# Nanobody variants against Hexamita inflata dTMP kinase

The target is dTMP kinase from Hexamita inflata.

Target sequence: MPGQFIVVEGLDRCGKDTQINLLLQSMPDAIKFNFPNEQLESGRKCRQYLLQQIQLTDFEINELYALNRRETMPEIVKLLNENKTVICSRYAFSGVAYTSAKGNMTLEEALQADKGILIPNITLFIYSEPKDIQQRFNGNDRYENVEFQEKVLNQFRQIKNHRGVGQWKEILVNKGIEETFKEVKQAIQECTETGVKYGLFE

Starting nanobody, numbered sequentially along the chain: QVQLQESGGGLVQAGGSLRLSCAGSGRDIDDLVMAWFRQAPGKEREFVSSINSSGSDTVYRDSVKGRFTIARDNAANAVYLQMNSLKPEDTAVYYCAAVDLAEPAVYWGQGTQVTVSS

Computed backbone of the complex, before any changes:
Amino acid sequence: MPGQFIVVEGLDRCGKDTQINLLLQSMPDAIKFNFPNEQLESGRKCRQYLLQQIQLTDFEINELYALNRRETMPEIVKLLNENKTVICSRYAFSGVAYTSAKGNMTLEEALQADKGILIPNITLFIYSEPKDIQQRFNGNDRYENVEFQEKVLNQFRQIKNHRGVGQWKEILVNKGIEETFKEVKQAIQECTETGVKYGLFE
Amino acid sequence: QVQLQESGGGLVQAGGSLRLSCAGSGRDIDDLVMAWFRQAPGKEREFVSSINSSGSDTVYRDSVKGRFTIARDNAANAVYLQMNSLKPEDTAVYYCAAVDLAEPAVYWGQGTQVTVSS
Repeated sequence: MPGQFIVVEGLDRCGKDTQINLLLQSMPDAIKFNFPNEQLESGRKCRQYLLQQIQLTDFEINELYALNRRETMPEIVKLLNENKTVICSRYAFSGVAYTSAKGNMTLEEALQADKGILIPNITLFIYSEPKDIQQRFNGNDRYENVEFQEKVLNQFRQIKNHRGVGQWKEILVNKGIEETFKEVKQAIQECTETGVKYGLFE
Repeated sequence: QVQLQESGGGLVQAGGSLRLSCAGSGRDIDDLVMAWFRQAPGKEREFVSSINSSGSDTVYRDSVKGRFTIARDNAANAVYLQMNSLKPEDTAVYYCAAVDLAEPAVYWGQGTQVTVSS
């Protein structure tokens, strides 16, 4: 049986990472992948961009992250064909959602660069209830952060319904770590898809 | 979301040393790239140094190599910049930054003033 390509997405990073760690403990043969892949020049350039060592437009950095994902596909394909499960913390869905939430590219424009790469066998979207927008402090930074998080969440909801995204399971974090992990395990257990499948967003 | 607070700045004579600290809260920094930037009056903010999540890969601006050392303590949720052999041109507000490469996002501290007198 070919391995599974499992993607874990989410807004609440502390909750997502906890679930990934629990998955890895329960699946000791699984391989964790993080993007950008810094074994590649494209991934090292993504870091340089974020550290302001190079200047790129929103379009150019979106293309660079997508190039890094595309260049990484042979490595993931090899693992899946060796019957290894791959657990990926964030994938093209984060890239597209955060890019489009900035407002300089539409969702459709942002996803073009990732078209045709691997479709995950399952994507787990782990989230918490949106924050109360009334949690203001002296200054616009807190209010603007809440608005941006809502924009990102809205982009993920549109991505969920897009062509060629594979199985998508939303998991609300509202009952603690162990109950959330039961839902994570159940979603993976119910997923019958395995192996290499191309055609993301197609 | 991570909150970053710098400390340890001040006035020092040329040739002296300072140790800057950056305390993280609201989120563990152990999976983030941490960095220091600085901004002198009338200039753009510029990269000083970075350290990857494990601490195995450090990068320095050429003008500070051999004088500055970045280090992290994930258990204390903190990053440090040891600055030796300080020069008047090192005078700036120093900012801590936390970088989530995958989100992606950069989170900034409020800065701490370093003044090097001749």

Every structure and binding outcome here is computed rather than measured.

## 1. V33E

According to the prediction, the V33E variant binds far worse than the starting design, which remains the current lead. In CDR1, V33 has no consistent contact with the target, and with glutamate there the complex cannot be placed reliably. The contacts leave the loss unexplained.

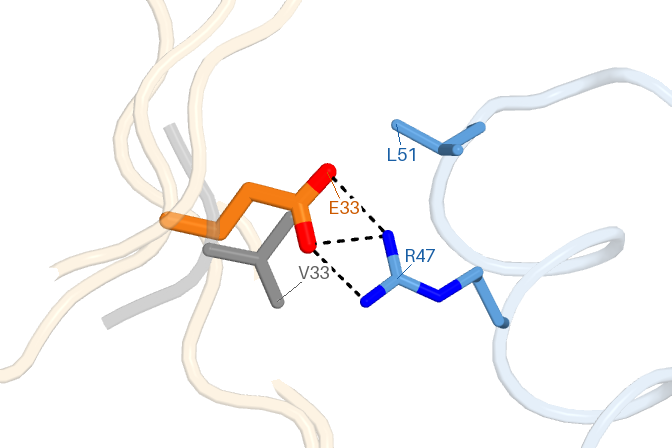
V33E near target R47 and L51, with the old side chain gray, the new one orange and target residues blue. Only one of the repeated predictions is pictured each time, with dashes for its possible hydrogen bonds; the text counts only contacts that most of the models share.

## 2. L101M

The L101M variant keeps about the same predicted affinity and is not adopted. In CDR3, leucine rests against target P36, E38 and R47, and its backbone hydrogen-bonds to target Y65. The longer, flexible methionine preserves all this and reaches target C46 and L50, while binder Y107 meets target D141. The extra contacts bring no clear benefit here.

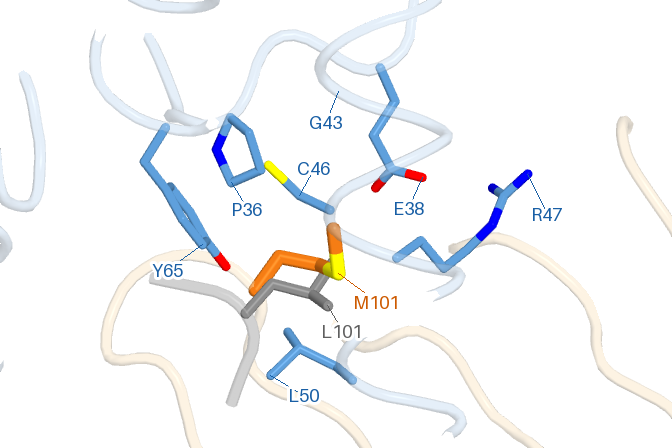
L101M with target P36, E38, C46, R47, L50 and Y65.

## 3. E103I

For E103I, predicted binding improves, and this variant becomes the current lead. Both side chains at this CDR3 position lie against target Y98, but isoleucine probably suits the aromatic ring better than a charged group that is costly to strip of water. Binder G26 also gains a backbone hydrogen bond to target R13.

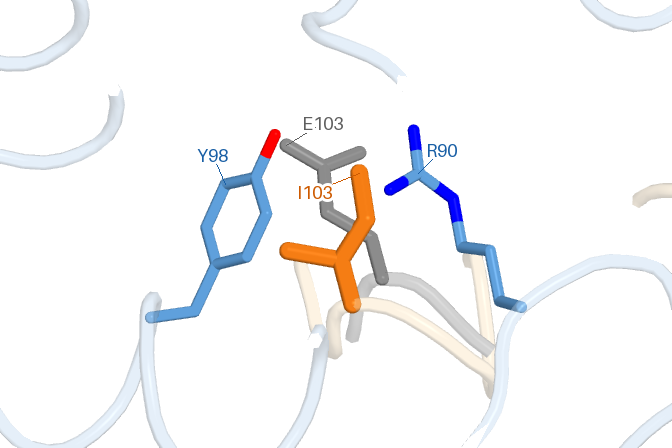
E103I with target R90 and Y98.

## 4. V33E, S50W, P104A

Together, V33E, S50W and P104A help predicted binding, and all three pass into the current lead. In CDR2, S50 only grazes target L51, whereas the broad tryptophan ring covers both L51 and R47. In CDR3, A104 gives up proline's contact with target L50, keeps Y65 and adds a backbone hydrogen bond to target K102. Binder L101 now reaches target C46 and L50.

There are apparent costs. V33 touches target R47 in the preceding lead, but E33 sits near the like-charged target E38, and binder D57 loses its salt bridge to R47. No single substitution can take the credit, though V33E, so damaging alone, is tolerated in this setting.

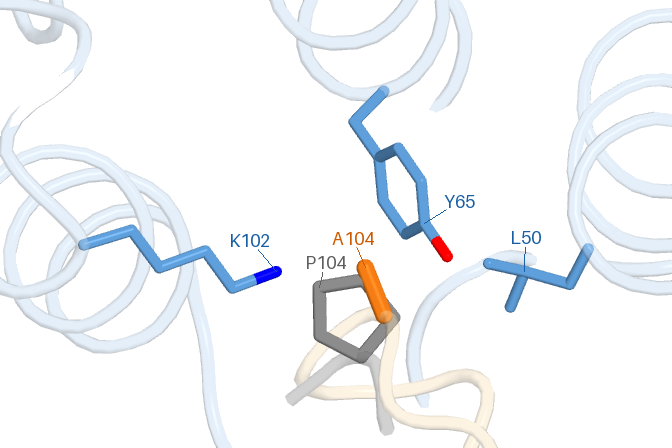
P104A with target L50, Y65 and K102.

## 5. A102V, V106P, Y107F

The variant with A102V, V106P and Y107F is predicted to bind far worse than the current lead and is set aside. In the lead's CDR3, A102 sits against target R90, V106 against L50, and Y107 brushes D12. The variant has no dependable placement. Crowding at 102 or a proline-constrained backbone could be responsible, but the substitutions cannot be separated.

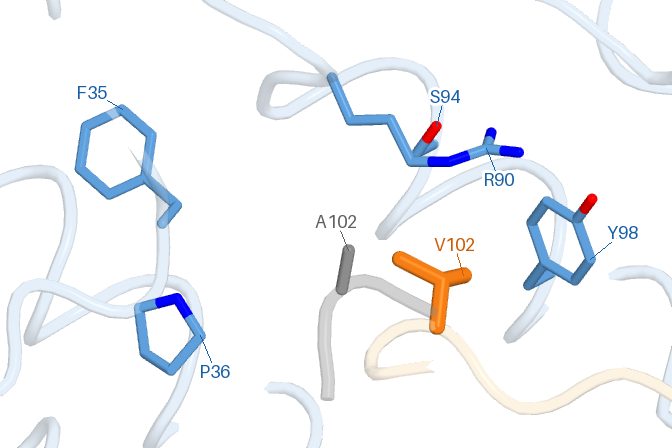
A102V with target F35, P36, R90, S94 and Y98.

## 6. L32Y

The L32Y variant holds its predicted affinity, and the current lead stays. Neither residue at this CDR1 position makes lasting contact with the target, which may be why the swap matters little. A salt bridge appears between binder R27 and target D12 without a clear gain.

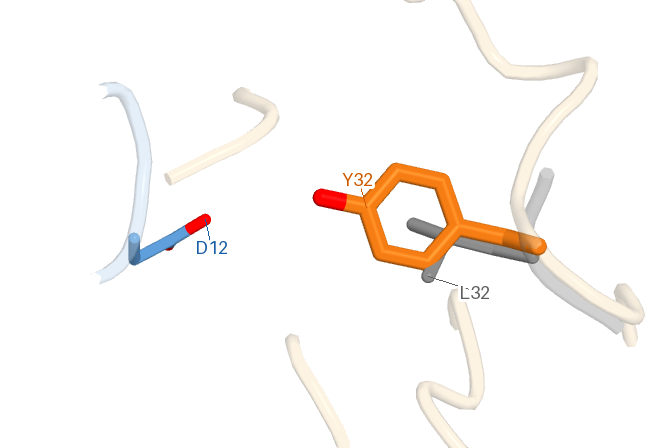
L32Y with target D12.

## 7. V99A, I103F, A104L

With V99A, I103F and A104L, predicted binding deteriorates sharply, so none is kept. In the current lead, these CDR3 residues meet target L50 (V99), R90 and Y98 (I103), and Y65 and K102 (A104). No credible binding geometry emerges for the variant. It may weaken the L50 contact while overfilling the space around 103 and 104.

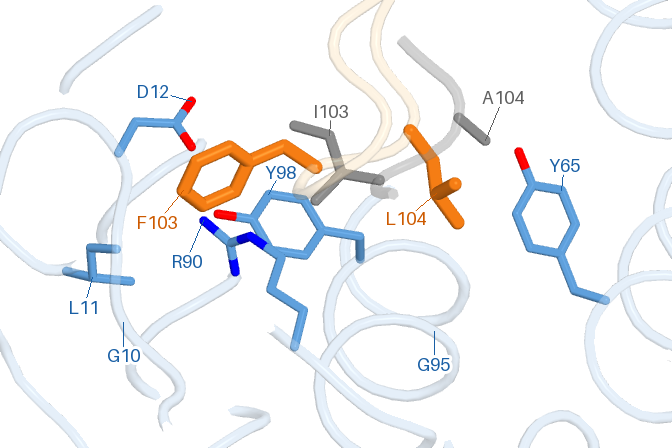
I103F and A104L laid onto the earlier design's pose, with target D12, Y65, R90 and Y98.

## 8. E33D, W50S, A104V

The combination of E33D, W50S and A104V hurts computed binding and is dropped. D33 trades the unfavorable approach to target E38 for a salt bridge with R47, and V104 retains the contacts with target Y65 and K102. However, S50 touches only target L51, and binder L101 loses target E38 and C46. The lost packing plausibly outweighs the salt bridge, which suggests, without isolating it, that the tryptophan is useful.

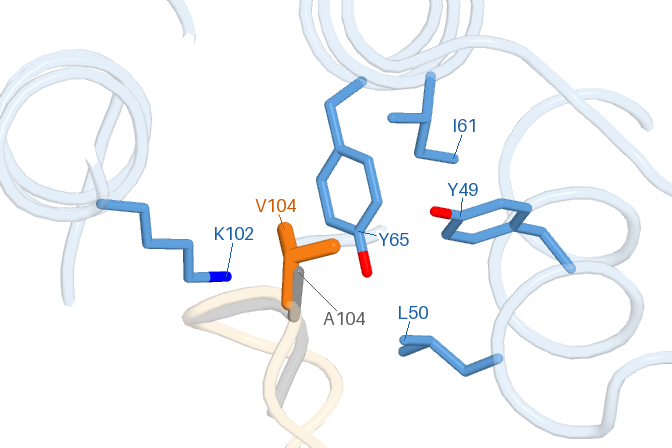
A104V with target Y49, L50, I61, Y65 and K102.

## 9. L101Y, I103Y, A105P

The prediction puts the L101Y, I103Y, A105P variant far below the current lead, which stands. In the lead, L101 nestles among target P36, E38, C46, R47 and L50, I103 meets R90 and Y98, and A105 skims L50. The variant's position on the target is uncertain. Two large rings with polar hydroxyls may not fit, or proline may distort CDR3.

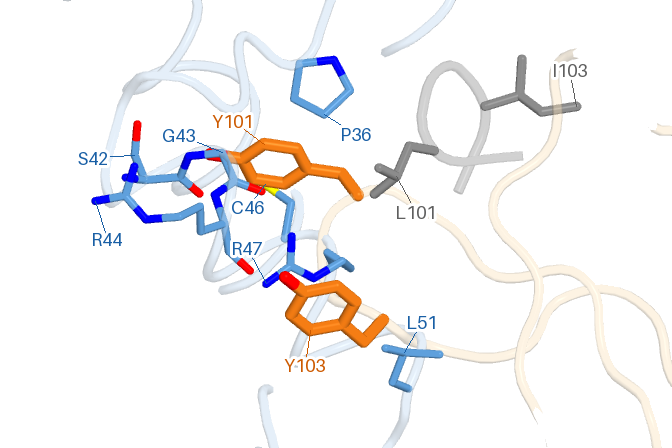
L101Y and I103Y laid onto the earlier design's pose, with target P36, G43, C46, R47 and L51.

## 10. A102G

The A102G variant loses predicted affinity and is not carried forward. Alanine's methyl group presses against target R90, while glycine makes only glancing contacts with target F35, P36, Y65, R90 and S94. Removing the methyl probably leaves a gap and loosens the loop. New contacts from binder R27 to target D12 and R13 do not compensate.

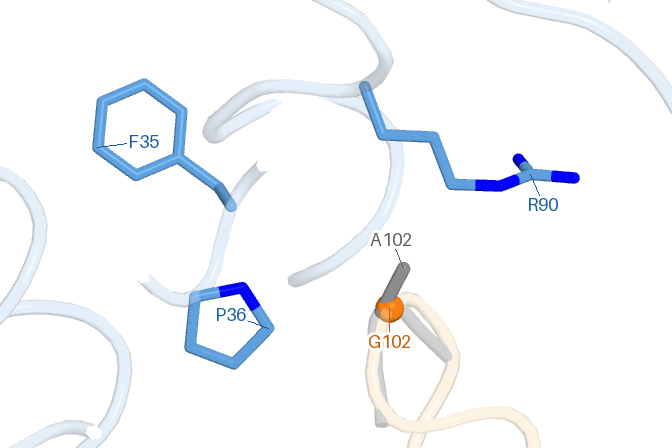
A102G with target F35, P36 and R90.

## 11. R27S, L101F, I103V

For R27S, L101F and I103V together, modelled binding declines, and the current lead is unchanged. In CDR1, S27 grazes target R13 as arginine does. F101 keeps leucine's contacts, and V103 adds target S94 to R90 and Y98.

The binder shifts, however. Its D28 backbone hydrogen-bonds to target R13, D31 forms a salt bridge with R13, and E33 leaves target E38 to pair with R47. Meanwhile, framework F37 loses target L51, and A104 loses its bond to target K102. As in variant 8, added salt bridges do not make up for the other changes.

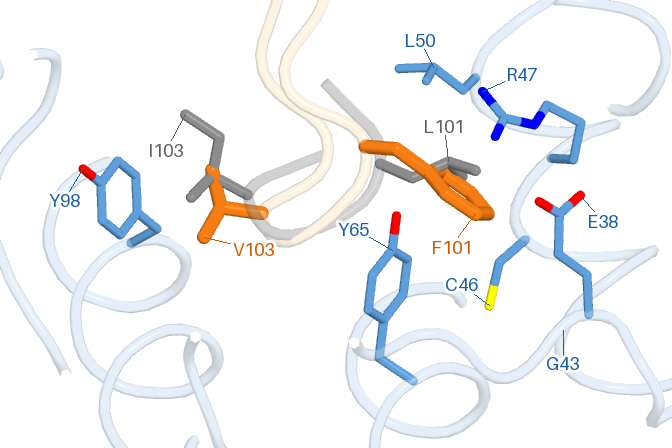
L101F and I103V with target E38, C46, R47, L50, Y65 and Y98.

## 12. I103L

I103L weakens predicted binding, so isoleucine stays. Leucine still meets target R90 and Y98, but binder L101 loses target L50, and the bond from A104 to target K102 disappears. Since these side chains are isomers, shape seems to matter: branching farther from the backbone may nudge neighboring CDR3 residues out of place.

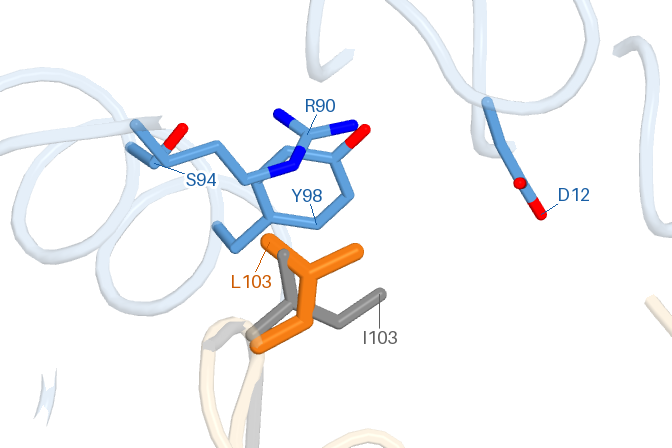
I103L with target D12, R90, S94 and Y98.

## 13. D100V, L101P, A102V

The variant carrying D100V, L101P and A102V is predicted to bind worse than the current lead and is discarded. In CDR3, V100 loses aspartate's faint contact with target L50. P101 keeps target P36, L50 and the bond to Y65 but no longer reaches E38, C46 or R47, while V102 adds target F35 to R90.

The binder shifts, pulling W50 off target R47 and L51 and moving E33 away from E38. Binder R27 settles against target F137 and the like-charged R13. Thinner packing around target R47 is a likely contributor to the loss.

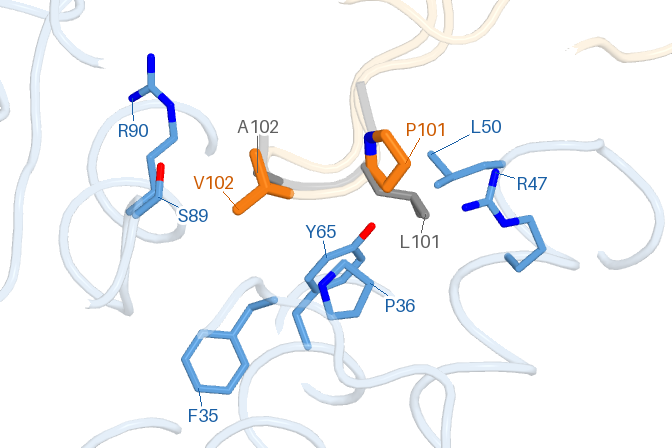
L101P and A102V with target F35, P36, R47, L50, Y65 and R90.

## 14. G26A, D31K, I103T

The G26A, D31K, I103T variant loses much of its predicted affinity, leaving the current lead in place. In the lead's CDR1, the G26 backbone bonds to target R13, and D31 lies near the like-charged target D17. Lysine might relieve that repulsion, but the variant yields no trustworthy complex to inspect. A polar threonine against target Y98 or lost flexibility at 26 could also be at play.

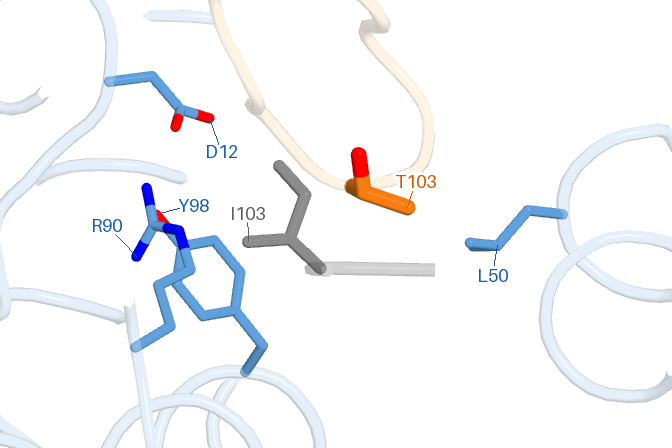
I103T with target D12, L50, R90 and Y98.

## 15. L101M

For L101M on this background, predicted binding improves, and the variant becomes the current lead. Methionine keeps leucine's contacts with target P36, E38, C46, R47 and L50 and the backbone bond to Y65, while binder A104 loses its bond to target K102. The contacts do not explain the gain. Given the neutral result in variant 2, methionine's flexibility may help only once the surrounding residues have changed.

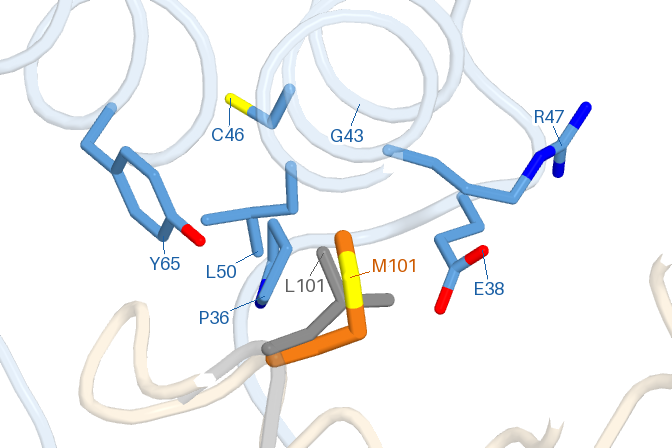
L101M with target P36, E38, C46, R47, L50 and Y65.

## What the predictions favor

The best design carries V33E, S50W, L101M, E103I and P104A. It has a confidently modelled interface and is predicted to bind far better than the start.

Final sequence: QVQLQESGGGLVQAGGSLRLSCAGSGRDIDDLEMAWFRQAPGKEREFVSWINSSGSDTVYRDSVKGRFTIARDNAANAVYLQMNSLKPEDTAVYYCAAVDMAIAAVYWGQGTQVTVSS

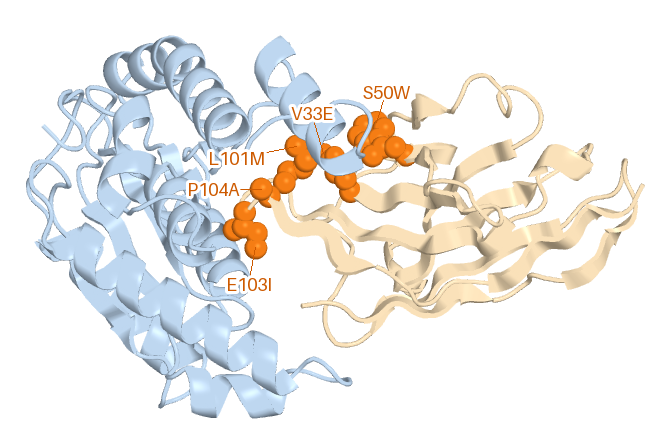
The final complex, with the target pale blue, the binder pale orange and side chains that differ from the start as orange spheres.

The predictions favor a closely fitted, largely nonpolar CDR3. Position 101 suits a flexible hydrophobic side chain, here methionine, among target P36, E38, C46, R47 and L50, with its backbone bonded to Y65. Position 102 prefers alanine to glycine against target R90, and 103 prefers isoleucine to glutamate or leucine against R90 and Y98. Binder V99, A104 and V106 cover target L50, with A104 also meeting Y65.

Outside CDR3, aromatic binder residues W50, F37 and F47 surround target L51, with W50 extending over R47. Binder Q1 and G26 hydrogen-bond to target R13. Q1 also meets target F137 and N145, and Q3 meets N138.

The predictions discourage combinations that put aromatic rings at 103 or new prolines in CDR3, although none of these is tested alone. They also discourage trading packing for salt bridges: the best design tolerates binder D31 near target D17 and E33 near E38. Background matters too, as V33E and L101M each fare differently depending on the residues around them.